Student: One glutamine stands out on this target, a PilZ domain-containing protein from Gammaproteobacteria: its strand pairs with a loop of our antibody Fv, backbone to backbone.

Target: MKDFDDKRDFYRMMLNSEVIVTVIDDEVNSQLSATCRDLSATGMAFEIEHPLAISTHVKVRVDSASSQIQALDIRGRVVRIEEESKNCYLIGITIEEID

Starting antibody: VH: QVQLVQSGAEVKKPGSSVKVSCKASGGSPGIYYVGWVRQAPGQGLEWVGSVEHFTDTTNYARKFQGRVTITADKSSNIAYMELTSLRFEDTAVYYCARIYLRVPKPGSKPVYLIMAVWGQGTTVTVSS VL: QSALTQPPSASGSPGQSVTISCTGTYNDDEDGPSPSWYQQHAGKVPKLMIFEVSKRLSGVPDRFSGSKSGNTASLTVSGLQAEDEADYYCSSGMGLFDDPVFGGGTKLTVL

Co-folded model of the target and the binder:
């Protein structure tokens, strides 16, 4: 498989997957369930029921039901927030680190 | 770490109104959700209501519906709780608290609110 | 889930362990709401100690522990010290749109 095809397969597996978003640096590491809507080398977008403020540090954990993907931790900062409808927010993050 | 600083003590007459402020400073931006809890002398903690700063979405405990208005000013990070038609039994310490959310697993709804940071409290005394 | 029941008081001597119950929380279902525990010394603000059944907030001594079995959550204070004398409240909220519910509180006395 060419590297290009492998990247496309990875992106397809991540799109619309359920993820846990953890707010790092808060007192209890707040957690929210979200749906991945876009992913690139430098950014990620997800839909969530509660807004997150710009500049929030987050860790996004993908616990796939598929055995094809190990759990991934994506760390980043919120740079965009858009209300799609009541209780539905599209959050964009810049990716700082992937573990 | 985030700090919540509330306005000072108030002495009010029955039938009047009180408006308590709660200013947040410091800490991670995160989730902007503020709750209000009161405690009458010698009594336990009682939920009053909440506001989510970004959307101005409010939730009021049934006991206070119609008498409480909770608001937020996004630009100043100040939340307000106004209680009208005051009664003697409204005498209490009123706390604001920053609300945090946790879910147990992917795909589940948020299951609980956590109040990890509290203001110092505002004593409201209702007397003739 | 509309009510949480706690004993009104509990007591122990220094060095002993004391357990405070909170009934009406939840079954053993992992999807159910999870209790939190708050400590309040006389004349002071409440302080979160335990959340998500058993997770200690940073800075809380490990002699404070939480557990849940069936519809009952428990806070255990081991190695009881004089400064543990306070009121303890359990709390359980239901999702993003539900109100927190507080137990009636338990006054812990150190003998």
């Amino acid at each position: 498989m060419k590297d290009f095809d492998d990247k496309r397969d990875f992106y397809r597996m991540m799109l619309n997957s359920e993820v846990i978003v953890t707010v790092i640096d808060d007192e209890v590491n707040s957690q929210l369930s979200a749906t991945c809507r876009d992913l690139s080398a430098t950014g990620m977008a997800f839909e969530i029921e509660h807004p997150l403020a710009i500049s929030t540090h987050v860790k996004v954990r993908v616990d796939s039901a598929s055995s094809q993907i190990q759990a991934l931790d994506i760390r980043g900062r919120v740079v965009r927030i858009e209300e799609e409808s009541k209780n539905c927010y599209l959050i964009g993050i810049t990716i700082e680190e992937i573990d | 770490q985030v700090q919540l600083v509330q306005s000072g003590a108030e002495v009010k007459k029955p039938g009047s109104s009180v408006k308590v402020s709660c200013k947040a400073s410091g800490g991670s931006p995160g989730i902007y959700y503020v709750g209000w809890v009161r405690q009458a002398p010698g009594q336990g903690l009682e939920w009053v209501g909440s506001v989510e700063h970004f959307t101005d979405t409010t939730n009021y405990a049934r006991k206070f519906q119609g008498r409480v208005t909770i608001t937020a000013d996004k630009s100043s990070n100040i939340a307000y709780m106004e209680l009208t038609s005051l009664r003697f039994e409204d005498t209490a310490v009123y706390y604001c608290a920053r609300i945090y959310l946790r879910v147990p697993k992917p795909g589940s709804k948020p299951v609980y609110l956590i109040m990890a940071v509290w203001g110092q409290g505002t004593t409201v005394t209702v007397s003739s | 889930q509309s009510a949480l029941t706690q004993p009104p008081s509990a007591s122990g001597s220094p060095g002993q362990s004391v357990t405070i119950s909170c009934t009406g929380t939840y079954n053993d279902d992992e999807d159910g709401p999870s209790p939190s525990w708050y400590q309040q010394h006389a004349g002071k603000v409440p302080k979160l100690m335990i959340f998500e059944v058993s997770k200690r907030l940073s800075g809380v001594p490990d002699r404070f522990s939480g557990s849940k079995s069936g519809n009952t959550a428990s806070l255990t204070v081991s190695g009881l010290q004089a400064e543990d004398e306070a009121d303890y409240y359990c709390s359980s909220g239901m999702g993003l749109f539900d109100d927190p519910v507080f137990g009636g509180g338990t006054k812990l006395t150190v003998l």

Tutor: That is the target's Gln31, numbering each chain sequentially. It pairs with heavy-chain Leu101 and Val103 in CDR-H3, beside an acidic target loop containing Asp25, Asp26, Glu27 and Val28. All structures and binding effects here are computed, and only experiments could confirm them.

Student: What does heavy-chain R102K + light-chain L57V + F97L do?

Tutor: It ranks far lower than the starting design. Heavy-chain Arg102 hydrogen-bonds to the target's backbone at Val28 and Asn29, which lysine may struggle to reproduce. But the variant has no reliable pose, and the light-chain substitutions, near the target's Glu27 and Asn87, could also contribute.

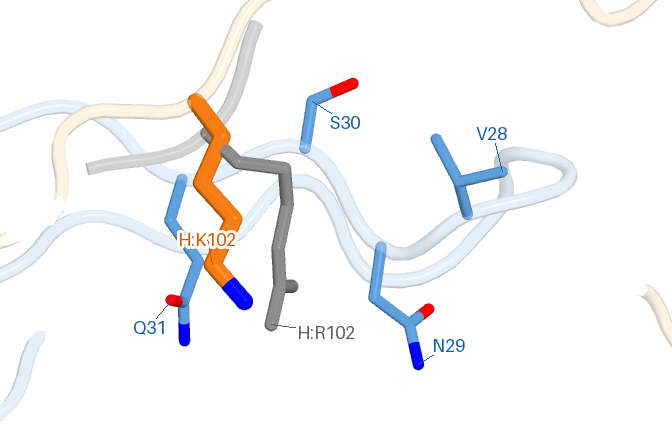
Heavy-chain R102K beside target Val28 to Gln31, with the old side chain gray, the new one orange and the target blue. Throughout, dashed lines are the polar contacts of just the one model drawn; a bond that most other predictions lack is treated as absent in the text.

Student: And heavy-chain Y100H?

Tutor: Predicted binding is reduced. The tyrosine lies along the target's Asp26 to Val28 and hydrogen-bonds to Glu27. The smaller histidine may fit that surface less well, though no dependable pose shows how.

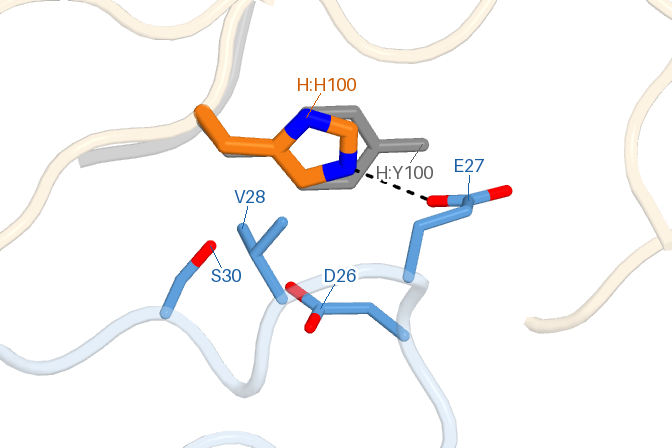
Heavy-chain Y100H with target Asp26, Glu27, Val28 and Ser30.

Student: How does heavy-chain L101Y + V103F + light-chain F51Q fare?

Tutor: It comes out far behind in the prediction. Both strand-pairing residues become bulky aromatics, while the light chain loses a framework ring that rests on the target's Val28. Crowding or lost hydrophobic contact could be responsible, but the pose is too uncertain to tell.

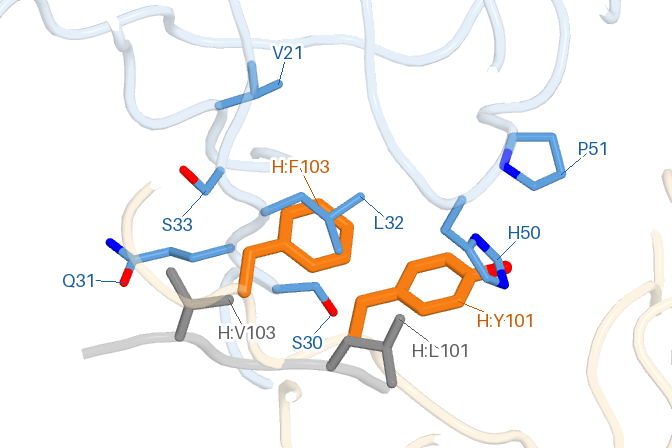
Heavy-chain L101Y + V103F, laid onto the earlier pose, near target Gln31, Leu32 and His50.

Student: What about heavy-chain F54Y + Y100W + R102N?

Tutor: That underperforms badly in silico, again without a trustworthy pose. Heavy-chain Phe54 contacts the target's Pro51 and Ile81, and the other two original residues hold the acidic loop. Asparagine lacks arginine's reach, but no single substitution can be blamed.

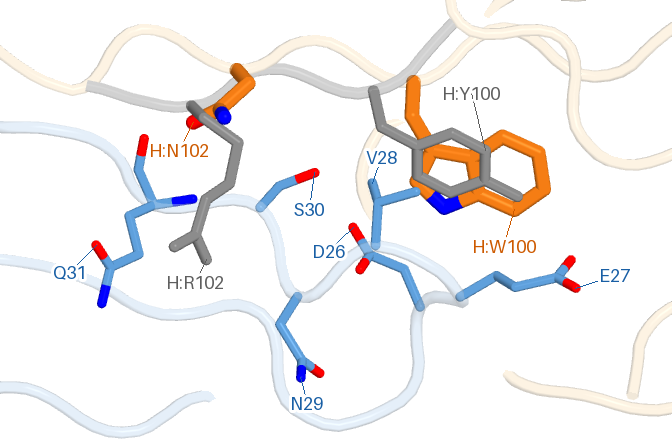
Heavy-chain Y100W + R102N alongside target Asp26 to Gln31.

Student: The next step is heavy-chain E52Q, in CDR-H2.

Tutor: Predicted binding is improved, making this the best design so far. Glutamate sits against the target's His50, whereas glutamine rests on Pro51. Heavy-chain Tyr33 gains a hydrogen bond to target His50, and heavy-chain Arg98 a salt bridge to target Asp25. Shedding a negative charge plausibly suits this acidic site.

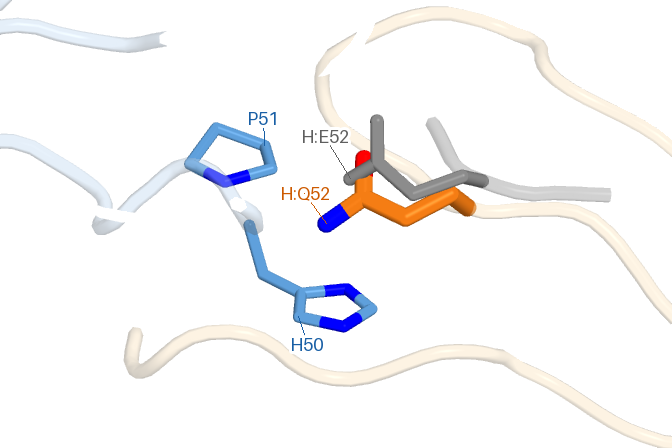
Heavy-chain E52Q next to target His50 and Pro51.

Student: With that carried forward, what does heavy-chain P106N do?

Tutor: It ranks lower. The proline touches the target's Ile20, while asparagine finds no lasting contact. Proline also restricts the backbone, so it may help shape the tip of CDR-H3.

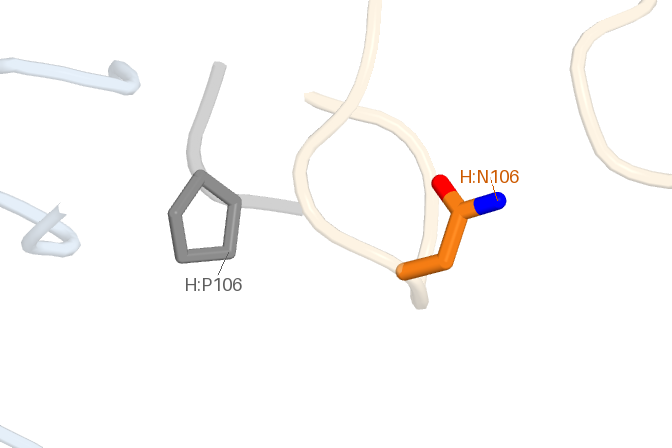
Heavy-chain P106N, with the old binder laid onto the new pose and no target residue close enough to draw.

Student: And heavy-chain T57E + Y100N + Y112N?

Tutor: This is predicted to boost binding greatly, and it becomes the best design so far. Heavy-chain Tyr100 had been hydrogen-bonding to the target's Asp25; asparagine bonds to Asp26 instead and nestles against Val28 and Ser30. Heavy-chain Arg98 now bridges both aspartates. Heavy-chain Glu57 only grazes target Lys86 and Asn87, and position 112 makes no stable contact before or after. Position 100 is the likeliest contributor, though it isn't isolated.

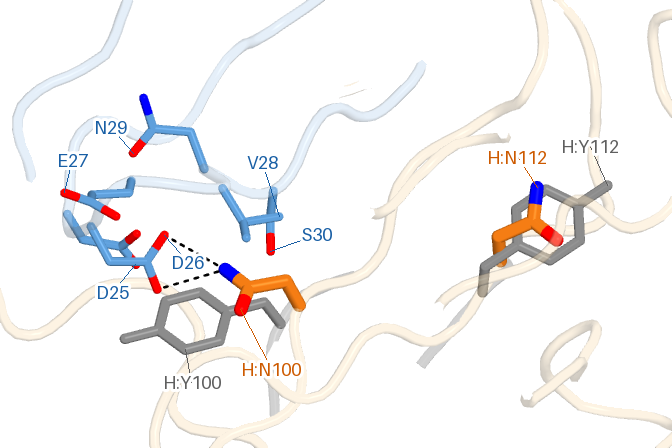
Heavy-chain Y100N + Y112N, with target Asp25 to Ser30.

Student: Building on those three, what about heavy-chain P29L + V103Q + light-chain D99T?

Tutor: Predicted binding is sharply reduced, and the pose moves. Heavy-chain position 29 loses its contact with the target's Ala53. The glutamine adds hydrogen bonds to target Ser33 and Glu49, but heavy-chain Arg98 lets go of target Asp25. Light-chain position 99 stays off the interface.

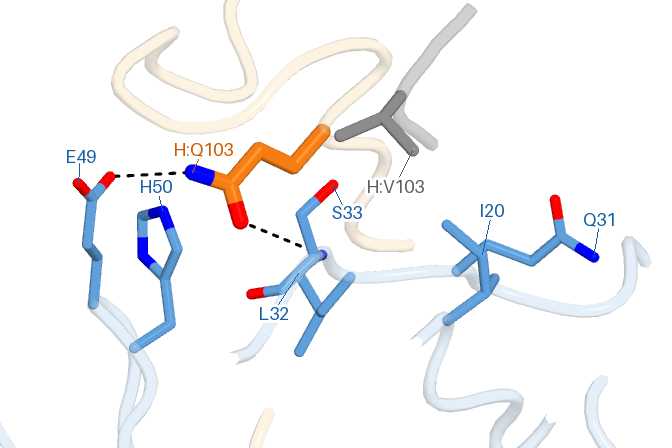
Heavy-chain V103Q among target Gln31, Leu32, Ser33 and Glu49.

Student: How about heavy-chain Q52A + N100A + light-chain F51I?

Tutor: It ranks much lower. The alanines give up most of the contact with the target's Pro51 and the hydrogen bond to its Asp26, and heavy-chain Arg98 loses that aspartate too. Light-chain Ile51 still meets target Val28, so the shortened side chains seem the likelier cause.

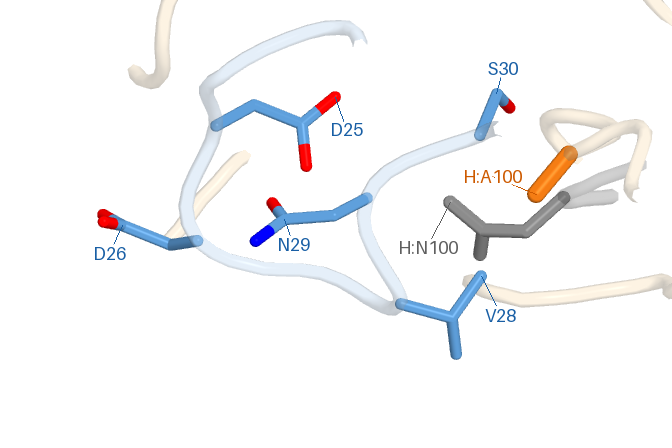
Heavy-chain N100A near target Asp26, Val28 and Ser30.

Student: Next is heavy-chain N100H + L101T + K105R.

Tutor: The combination comes out far behind in the prediction. Histidine hydrogen-bonds to the target's Asp26 and Glu27, but threonine loses leucine's backbone bonds to target Ser30 and Gln31 and its contact with His50. Both heavy-chain Arg98 salt bridges disappear, while position 105 merely brushes target Ser33 either way. Broken strand pairing is a plausible cost.

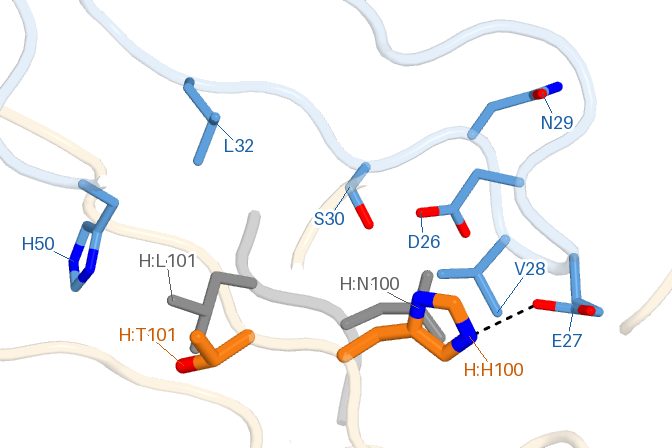
Heavy-chain N100H + L101T with target Asp26, Glu27, Ser30 and His50.

Student: What happens with heavy-chain Q52M + N100A + V103Q?

Tutor: It underperforms by a wide margin in silico. Methionine keeps the contact with the target's Pro51, and glutamine adds a bond to the backbone of its Ser33. However, alanine cannot hydrogen-bond to target Asp26, and heavy-chain Arg98 releases both aspartates, suggesting a weaker hold on the acidic loop.

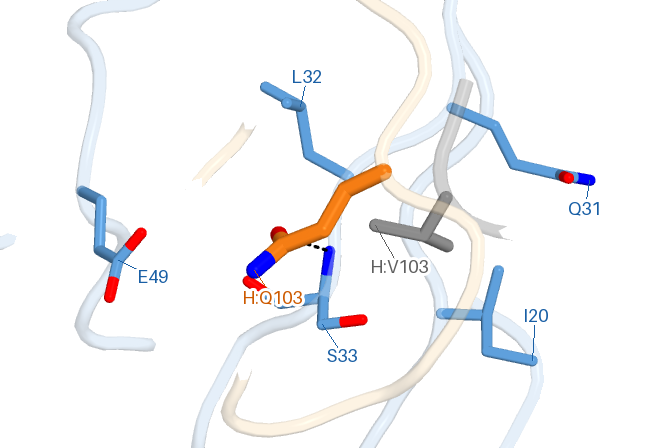
Heavy-chain V103Q beside target Gln31, Leu32 and Ser33.

Student: And heavy-chain S28N, in CDR-H1?

Tutor: It is predicted to diminish binding. Serine sits against the target's Asp25, while asparagine hardly reaches it, and heavy-chain Arg98 loses its bridge there. A small side chain may fit this corner better.

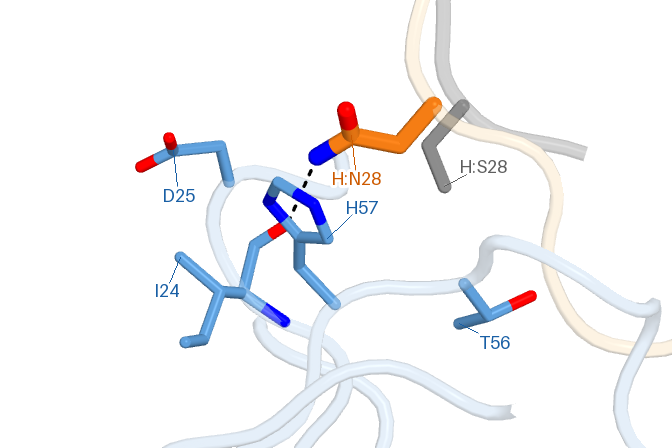
Heavy-chain S28N near target Ile24 and Asp25.

Student: What of heavy-chain P106H + S108H + light-chain L57F?

Tutor: That ranks lower. Replacing the proline removes contacts with the target's Ile20 and Asp63, and heavy-chain His108 only skims target Glu18. The phenylalanine adds target Val28 to leucine's contact with Glu27, while heavy-chain Arg98 trades both aspartates for that glutamate. The proline's loss may matter, as it did alone.

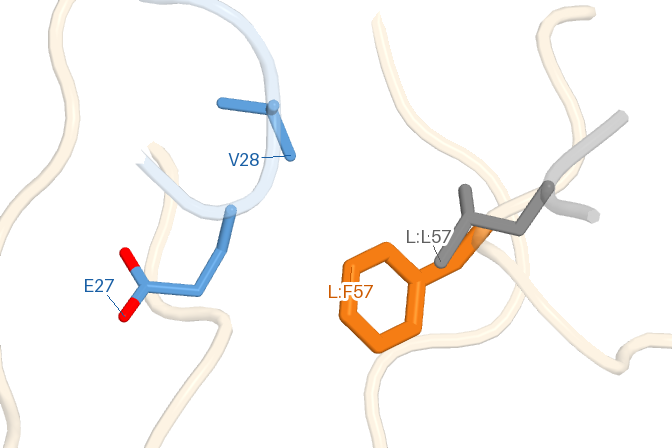
Light-chain L57F against target Glu27 and Val28.

Student: How does heavy-chain R98N + G107S + light-chain S58F do?

Tutor: Predicted binding drops steeply. Asparagine, short and neutral, loses arginine's salt bridges to the target's Asp25 and Asp26. Serine keeps glycine's backbone bond to target Ser33 and adds a bond to Glu18, while the phenylalanine finds no partner. The lost charge pairing is the leading suspect, although three things change together.

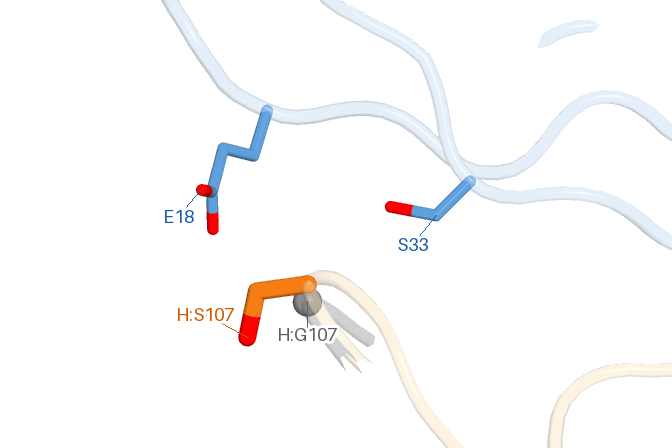
Heavy-chain G107S with target Glu18 and Ser33.

Student: And heavy-chain V103Q by itself?

Tutor: It comes out far behind in the prediction. Glutamine keeps the pairing with the target's Gln31 and adds hydrogen bonds to Ser33, Glu49 and His50, but gives up valine's contact with Leu32. Heavy-chain Arg98 loses both bridges, and heavy-chain Pro106 leaves target Ile20. The new bonds may pull CDR-H3 out of place. This substitution alone is costly, so it may also explain much of the two earlier combinations containing it.

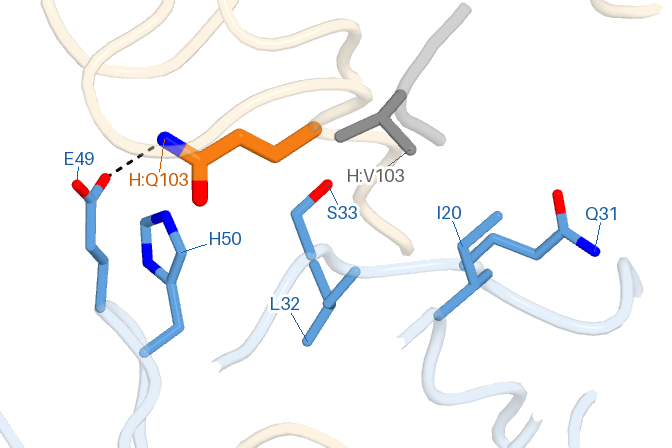
Heavy-chain V103Q with target Gln31, Leu32, Ser33, Glu49 and His50.

Student: Which design is best overall?

Tutor: The one carrying heavy-chain E52Q + T57E + Y100N + Y112N. It ranks far higher than the start, with a moderately confident predicted interface.

Final antibody: VH: QVQLVQSGAEVKKPGSSVKVSCKASGGSPGIYYVGWVRQAPGQGLEWVGSVQHFTDETNYARKFQGRVTITADKSSNIAYMELTSLRFEDTAVYYCARINLRVPKPGSKPVNLIMAVWGQGTTVTVSS VL: QSALTQPPSASGSPGQSVTISCTGTYNDDEDGPSPSWYQQHAGKVPKLMIFEVSKRLSGVPDRFSGSKSGNTASLTVSGLQAEDEADYYCSSGMGLFDDPVFGGGTKLTVL

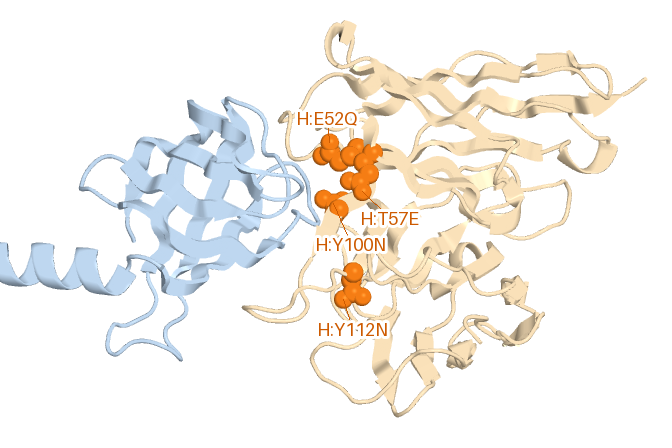
The final complex, with the target pale blue, the antibody pale orange and the changed side chains as orange spheres.

Student: So what does this target want from a binder?

Tutor: The predictions favor backbone pairing with its Gln31 through heavy-chain Leu101 and Val103, whose aliphatic side chains meet target His50 and Leu32. At the acidic loop, they favor heavy-chain Arg98 bridging target Asp25 and Asp26, a compact amide at heavy-chain 100, and heavy-chain Arg102 reaching the loop's backbone. Every variant of the best design loses at least one of those bridges and ranks lower.

Around that core, they favor neutral glutamine at heavy-chain 52 by target Pro51, a small serine at heavy-chain 28, proline at heavy-chain 106 by target Ile20, and hydrophobic cover for target Val28, such as light-chain Phe51. Avoid glutamine at heavy-chain 103, and be wary of alanine at heavy-chain 100 or aromatics on the paired strand, though those appear only in combinations. Extra hydrogen bonds do not improve predicted binding here when established contacts are lost in exchange.